An arginine in a target loop sits amid this binding site, met by an aspartate, a tyrosine and two leucines from the starting binder. The target is a dual specificity protein phosphatase-like protein from Stella, and the binder is an 88-residue helical minibinder. Every structure and effect on binding described here comes from computational prediction rather than laboratory testing.

Target sequence: MALAPYTITALALPERPGIIGLAPVPGRVDLDADIAIIRSWGAATVVTLQPQDELDWLGIGHLGRAVVAAGLEWHHLPILDLRAPDALFEQSWEAVATAVLARLDRGERVMVHCRGGFGRTGTVAARLLVLRGLAPAAAIALVRHTRPGSIETDDQERYILALGN

Starting binder: MVTEEEFEEFVQTPEFQEVAETGDSKLIFKAIRDFVFKDALKRLGIPPDPNLSVDDLYLSNPAFKNNPELLLESDDLARYFFEKYLNQ

Predicted complex (target, then binder):
């Protein structure tokens, strides 16, 4: 079976100008072609959630360099597959979230991806929505409505729900 | 890979119907993904383990790291079947 075409799902922030793109990892077939799709979709910024070793065994360990070479801003926030963000993620989160939210506040498009674009991607997207005023349950519901199957594990869901305490 | 006919049989099982009755799309997607991934693990020769979930076997076993095309195709197929199920 051939892989599906590279497609970016648009998640609009309620009552705000920015758009979060939710997508699978670029480069499953052709990284340069997928980066061209990201650019033509209008993203100025790409956030990669796969650890470097995951990118390496997929054969796209150079993904960050390719994104930068295409003139896009790149952030790397590794999250282990099927897991919620951990303490290492939290150490980098404030700086990256500040940069990403500033872009979104200006009406820019920010693309977030993991391997499939569901679990880790949906979790980070939901957290960005919470930072822009949604209650955690509403953020989860919006992400899942926009890209069905997002936020794949109980740990990921609990991570977002805990933000409301 | 899981066929259309095999998927249609799966959604008629009592096990899947119990999950579907929850109305929880996260659980429904997980059930479909587990069905697809179980087939992929079987094709890699990984035996079922009643003490481990499909996710645990995936995380603990390097077999998918050695077979990235199968993993990526399984991801796409699970999404395809989930969207098909939601749109029926």

Each design is compared with its parent, the best design so far, and every substitution is in the binder.

Problem: How do S25L and D75N together affect the predicted favourability of binding?

Solution: It goes down. In helix 3, Leu25 rests against target Pro148, where serine only grazed target Arg144. In helix 6, neutral Asn75 gives up the salt bridge to target Arg115, instead hydrogen-bonding to target Asp81 and touching target Leu82. The binder shifts. The lost charge pair is a plausible cause, though the substitutions are not separated.

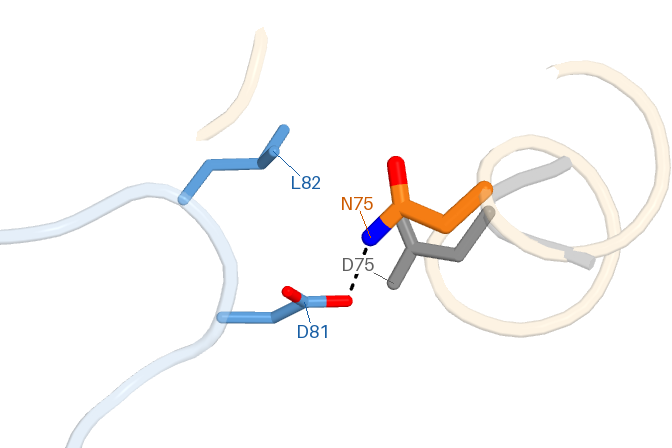
D75N near target Asp81 and Leu82, with the old binder overlaid on the new pose, the old side chain gray, the new one orange and target residues blue. Each close-up shows one of several predicted models, with close polar atoms joined by dashes; the description keeps to bonds found in a majority of the models.

Problem: Is the L72P design predicted to improve on the parent?

Solution: No, it is a long step backward. Leu72 in helix 6 lies against target Arg28, Leu58 and Arg115, and with proline no reliable binding arrangement emerges. Proline has less reach and no backbone NH, so it probably both removes packing and disturbs the helix.

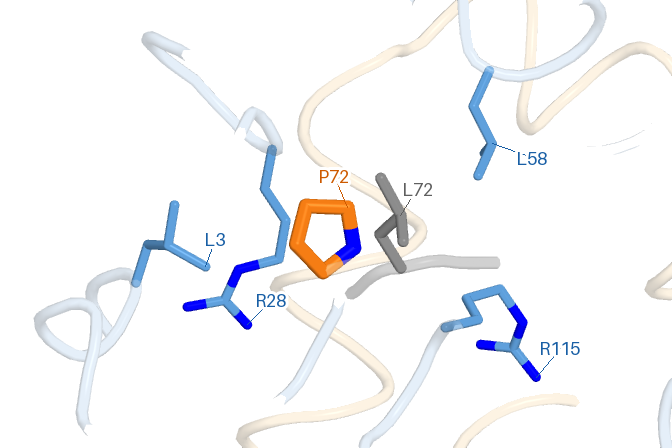
L72P with target Leu3, Arg28, Leu58 and Arg115.

Problem: Does L71E make the binder less effective in the prediction?

Solution: Yes, far less. Leu71 in helix 6 nestles against target Trp57 and Arg115, whereas the glutamate design has no dependable placement. Despite the nearby positive charge, this spot appears to need a nonpolar side chain.

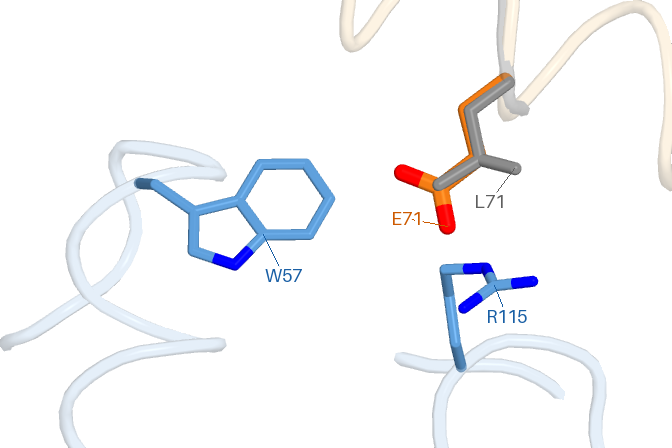
L71E overlaid on the parent's pose, beside target Trp57 and Arg115.

Problem: Does Y58R raise, lower or preserve predicted binding?

Solution: It lowers it. Tyr58 in helix 4 hydrogen-bonds to target Asp81 and Arg115 and leans on target Asp81 and Leu82. Arginine loses these contacts and brings a positive charge close to Arg115, likely adding repulsion.

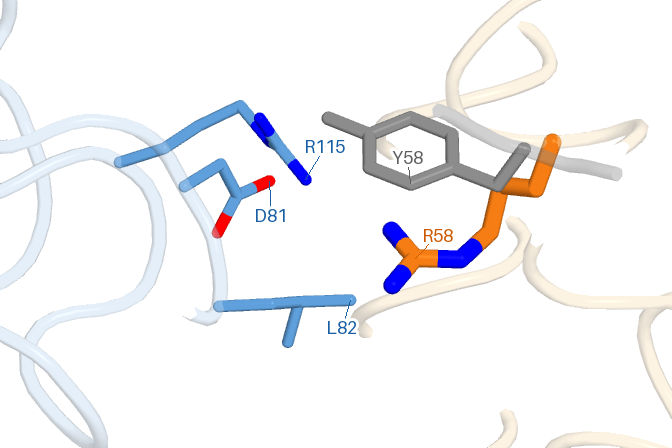
Y58R with target Asp81, Leu82 and Arg115.

Problem: What happens to the computed favourability of binding with F37W?

Solution: It goes up, and this design becomes the parent. Phe37 in helix 3 has no lasting target contact, and tryptophan only brushes target Arg115. Elsewhere, binder Glu73 reaches target Leu3, and binder Arg79 hydrogen-bonds to the backbone of target Gly149. The larger ring may act indirectly, by adjusting how the helices sit.

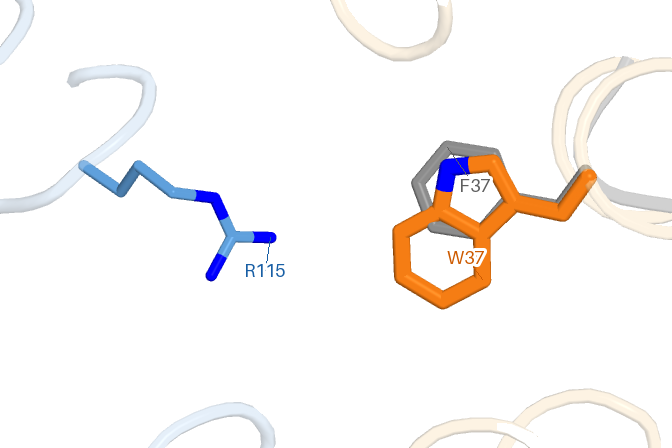
F37W with target Arg115.

Problem: Is F82L expected to be an improvement on the parent?

Solution: Yes, and it is carried forward. Binder Phe82 in helix 6 presses on target Pro148 and Gly149, which leucine touches only lightly. Binder Ser25 now meets Pro148 and hydrogen-bonds to the Gly149 backbone, although binder Asp76 loses its bond to the backbone of target Ala4. The smaller side chain may let helix 3 settle against this loop.

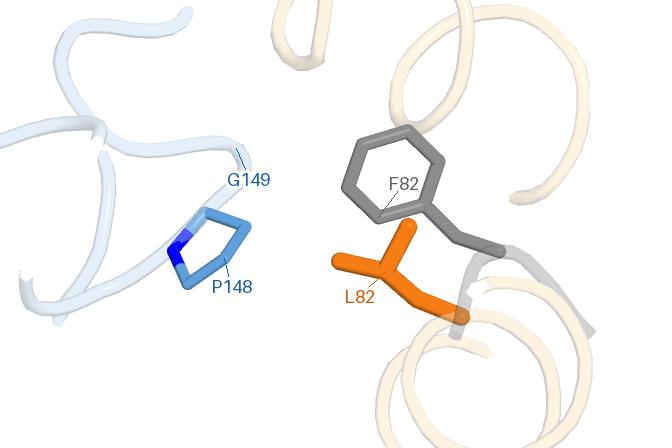
F82L with target Pro148 and Gly149.

Problem: Do L82I and L86F render the modelled binder less effective?

Solution: Yes, much less. In helix 6, Ile82 keeps only a faint contact with target Pro148 and none with Gly149, while Phe86 lies against Pro148 as leucine did. These small differences do not explain the drop. Isoleucine's branching or phenylalanine's bulk could fit poorly.

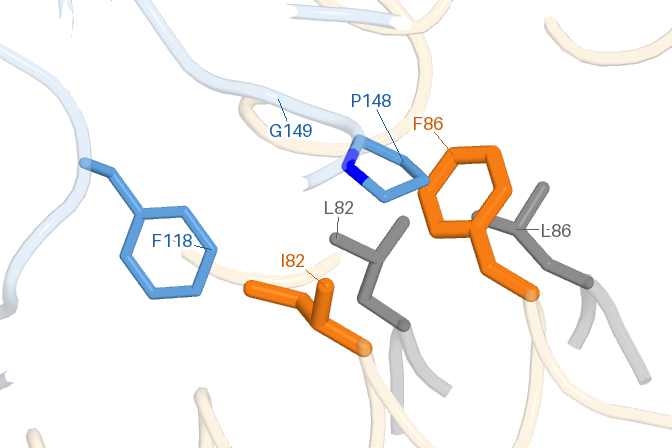
L82I and L86F with target Phe118, Pro148 and Gly149.

Problem: Indicate whether P68I with D75F raises, lowers or preserves predicted binding.

Solution: The pair lowers it sharply. In the parent's helix 6, Pro68 sits against target Trp57 and Leu58, and Asp75 pairs with target Arg115. The new design finds no convincing fit. Phenylalanine cannot form that salt bridge, but the loss of proline may also matter.

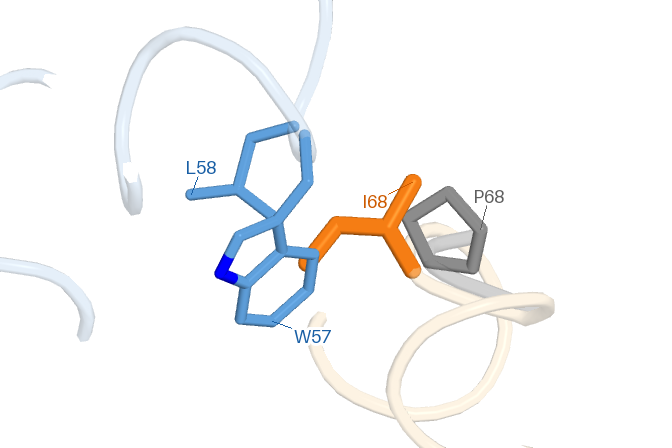
P68I overlaid on the parent's pose, beside target Trp57 and Leu58.

Problem: How does the predicted favourability of binding respond to K26F and L72E?

Solution: It falls steeply. Lys26 in helix 3 forms salt bridges with target Asp154 and Glu157; phenylalanine loses both, while still touching target Arg144 and Glu152. Glu72 gains a salt bridge to target Arg28 but leaves target Leu58, and the binder moves. Either the lost charge pairs or the lost nonpolar contact could be responsible.

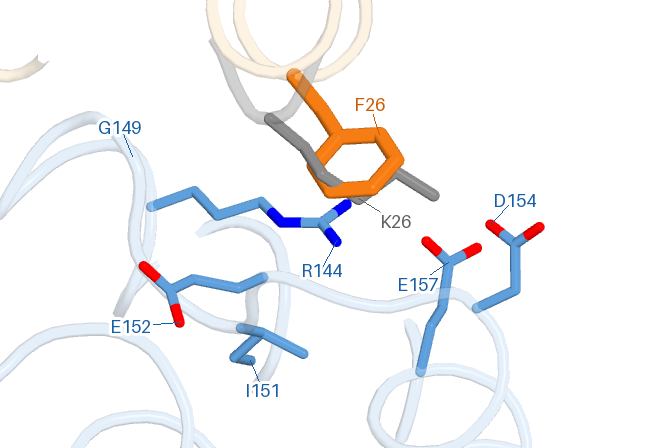
K26F with target Arg144, Gly149, Ile151, Glu152, Asp154 and Glu157.

Problem: Would the D75T design be predicted to outdo the parent?

Solution: No, it is far worse. Threonine touches target Leu82 instead of pairing with target Arg115, and the binder shifts, taking its Ser25 and Phe29 away from contacts with the target. This lone substitution suggests that the negative charge at position 75 anchors helix 6.

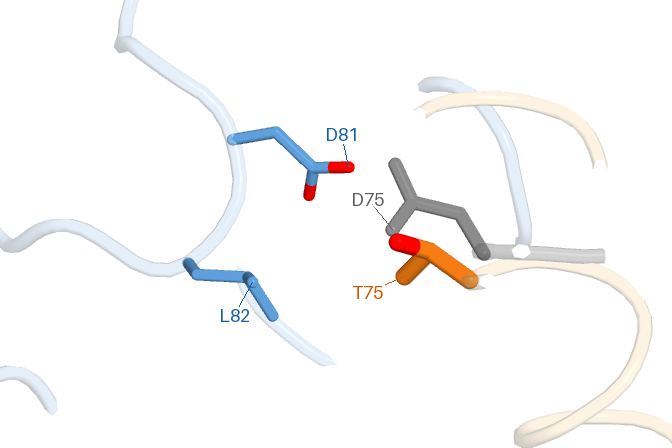
D75T near target Asp81 and Leu82, with the old binder overlaid on the new pose.

Problem: Are F64L and L71F expected to make the binder less effective?

Solution: Yes, by a wide margin. Phe64 in helix 5 skims target Trp57, and leucine makes no persistent contact. Phe71 loses Trp57 and only grazes target Arg115. Position 71 may need leucine's shape as well as its nonpolar character, though F64L could share the blame.

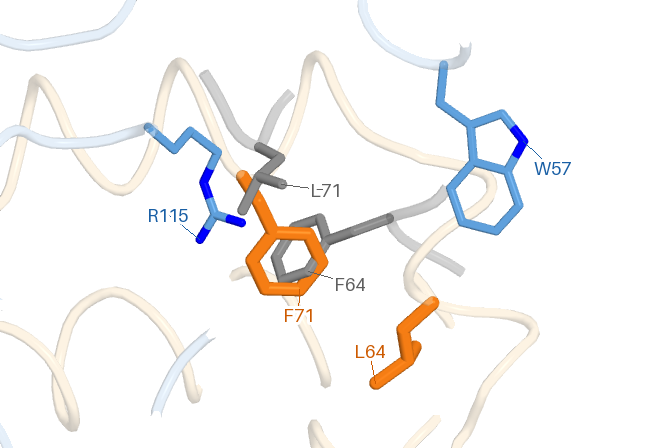
L71F and F64L with target Trp57 and Arg115.

Problem: Does F29K raise, lower or preserve computed binding?

Solution: It roughly preserves it, so the parent stays. Phe29 in helix 3 contacts target Phe118, Gly149 and Glu152. Lysine keeps the first two and forms a salt bridge with Glu152, but binder Arg33 loses its own bridge to that glutamate. One charge pair seems to replace another.

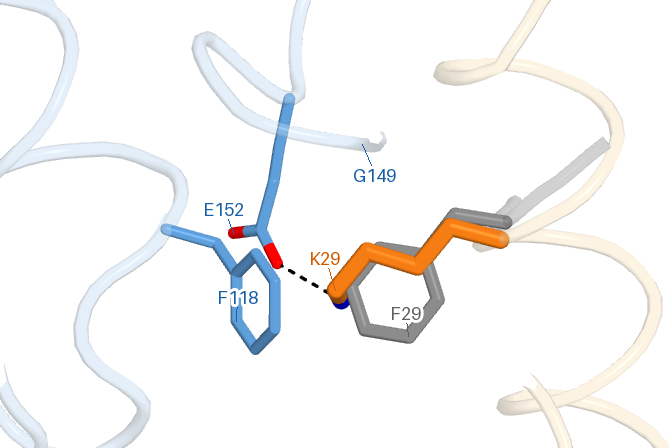
F29K with target Phe118, Gly149 and Glu152.

Problem: How is the modelled favourability of binding affected by Y58H and L71Y?

Solution: It drops greatly. His58 merely brushes target Arg83, without tyrosine's hydrogen bonds to target Asp81 and Arg115. Tyr71 has no stable contact where leucine met target Trp57 and Arg115, and the binder is displaced. Both substitutions remove support around Arg115, so either may contribute.

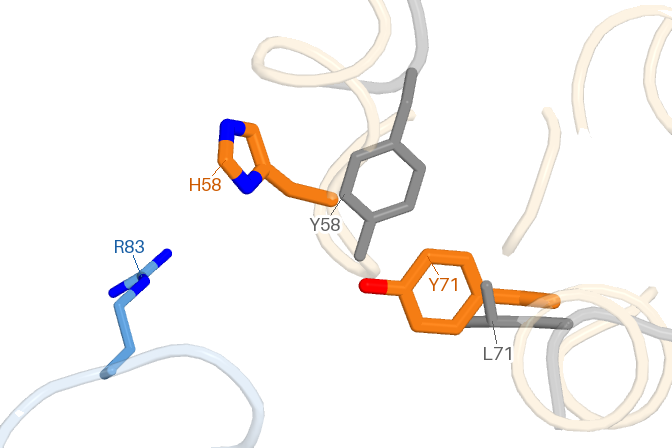
Y58H and L71Y with target Arg83, the old binder overlaid on the new pose.

Problem: Is S74N predicted to be an advance on the parent?

Solution: No, it is a large setback. Neither serine nor asparagine at this helix 6 position holds a target contact, yet binder Tyr58 loses its contacts with target Asp81 and Leu82. The larger side chain may disturb the binder's own packing, but the contacts do not establish how.

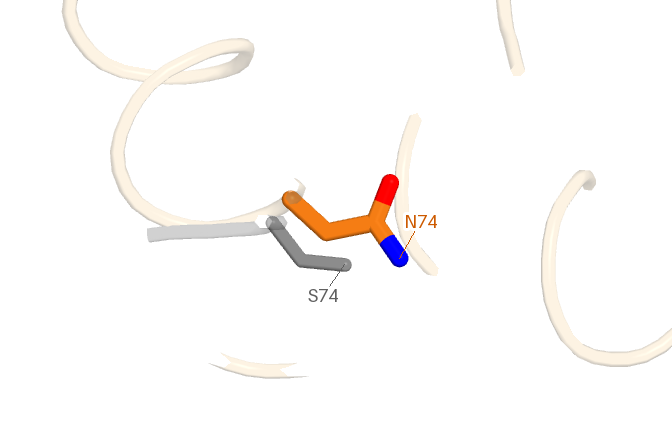
S74N, with no target residue close enough to be drawn.

Problem: Do F29K and R79Q leave the binder less effective in the prediction?

Solution: No, more effective, and both pass into the new parent. Lys29 pairs with target Glu152 and hydrogen-bonds to the backbone of target Gly149. In helix 6, Gln79 keeps arginine's contact with target Phe118, removes a positive charge near target Arg147, and hydrogen-bonds to the backbone of target Pro148. Since F29K alone changes little, R79Q probably supplies the gain, by itself or in cooperation with Lys29.

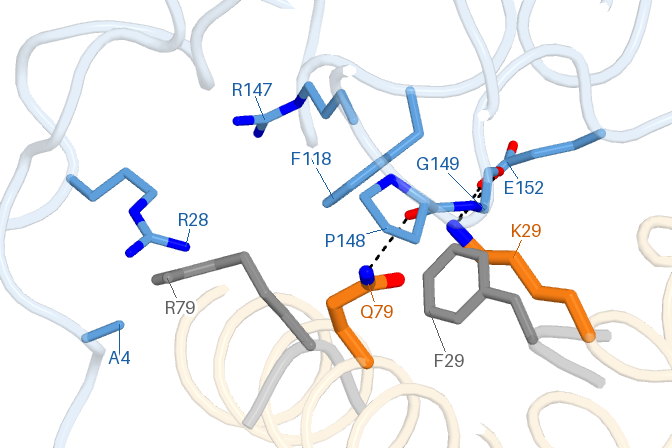
F29K and R79Q with target Ala4, Arg28, Phe118, Arg147, Pro148, Gly149 and Glu152.

Problem: Indicate whether L59R with D76E raises, lowers or preserves expected binding.

Solution: The pair lowers it. In helix 4, Arg59 trades leucine's contact with target Leu82 for a likely repulsion from target Arg83. In helix 6, Glu76 keeps the salt bridge to target Arg28 but loses the hydrogen bond to the backbone of target Ala4. Either change could account for the decline.

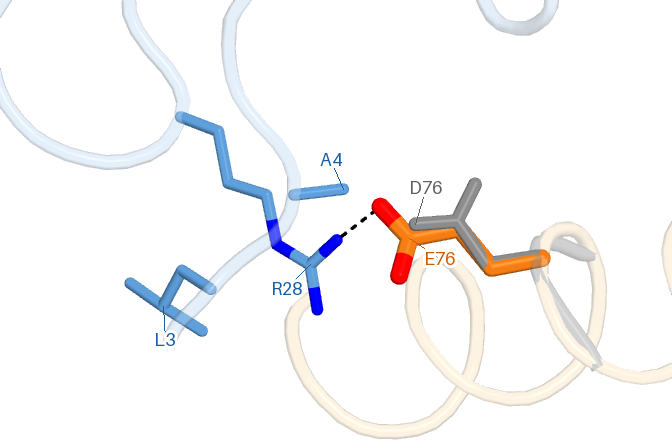
D76E with target Leu3, Ala4 and Arg28.

Problem: What do A63D and D76E do to the predicted favourability of binding?

Solution: It goes far down. Position 63 in helix 5 has no regular target contact before or after. Glu76 again keeps target Arg28 and loses target Ala4, suggesting that aspartate's shorter reach fits better. However, the F82L design improves while losing that same bond, and Asp63 might unsettle its helix, so the cause remains uncertain.

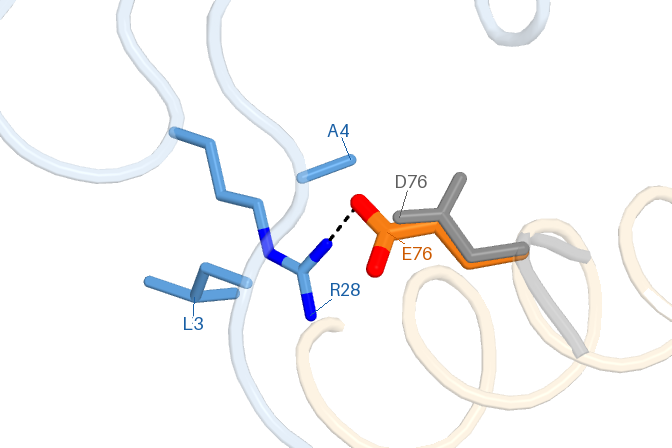
D76E with target Leu3, Ala4 and Arg28.

Problem: Is the design with L72P and Q79M predicted to improve on the parent?

Solution: No, it falls far behind. The parent's Leu72 meets target Arg28, Leu58 and Arg115, and its Gln79 meets target Phe118 and Pro148; the new design cannot be placed reliably. L72P alone does the same to an earlier parent, so little can be inferred about methionine.

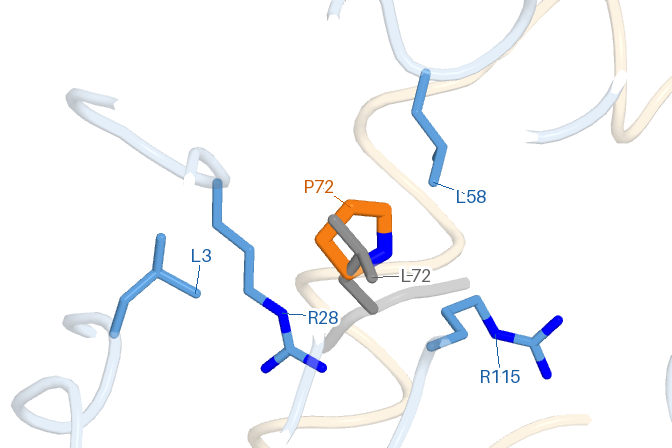
L72P with target Leu3, Arg28, Leu58 and Arg115.

The best design overall carries F29K, F37W, R79Q and F82L. It is predicted to bind far better than the starting binder, with a confidently modelled interface.

Final binder: MVTEEEFEEFVQTPEFQEVAETGDSKLIKKAIRDFVWKDALKRLGIPPDPNLSVDDLYLSNPAFKNNPELLLESDDLAQYFLEKYLNQ

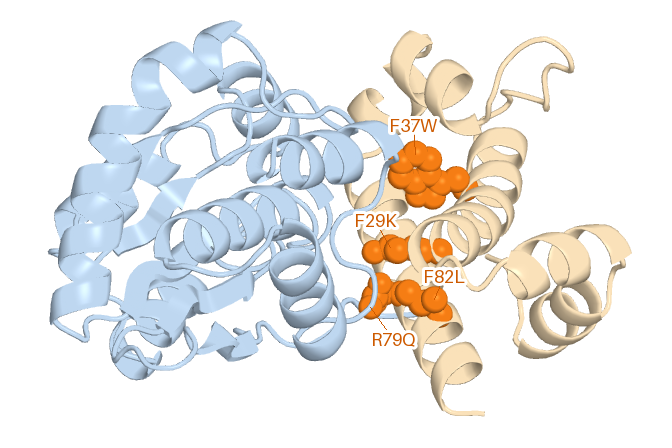
The whole final complex, with the target pale blue, the binder pale orange and side chains that differ from the start as orange spheres.

The predictions favour a binder that surrounds target Arg115 with a negative charge from Asp75, a hydrogen bond from Tyr58, and nonpolar packing from Leu71 and Leu72, which also cover target Trp57 and Leu58 respectively. On less direct evidence, they favour keeping binder Asp76 opposite target Arg28 and binder Leu59 against target Leu82.

Along helix 3, the preferred design offers Lys26 to target Asp154 and Glu157, and Lys29 and Arg33 to target Glu152. Near target Pro148 and Gly149, the predictions prefer neutral, polar Gln79, tested alongside Lys29, and leucine over phenylalanine at binder position 82. They also prefer tryptophan at position 37 and serine at 74, although neither makes much direct contact.

They disfavour proline at binder position 72, charge or aromatic bulk at 71, loss of the negative charge at 75, and new positive charges at 58 or 59, beside the target's arginines.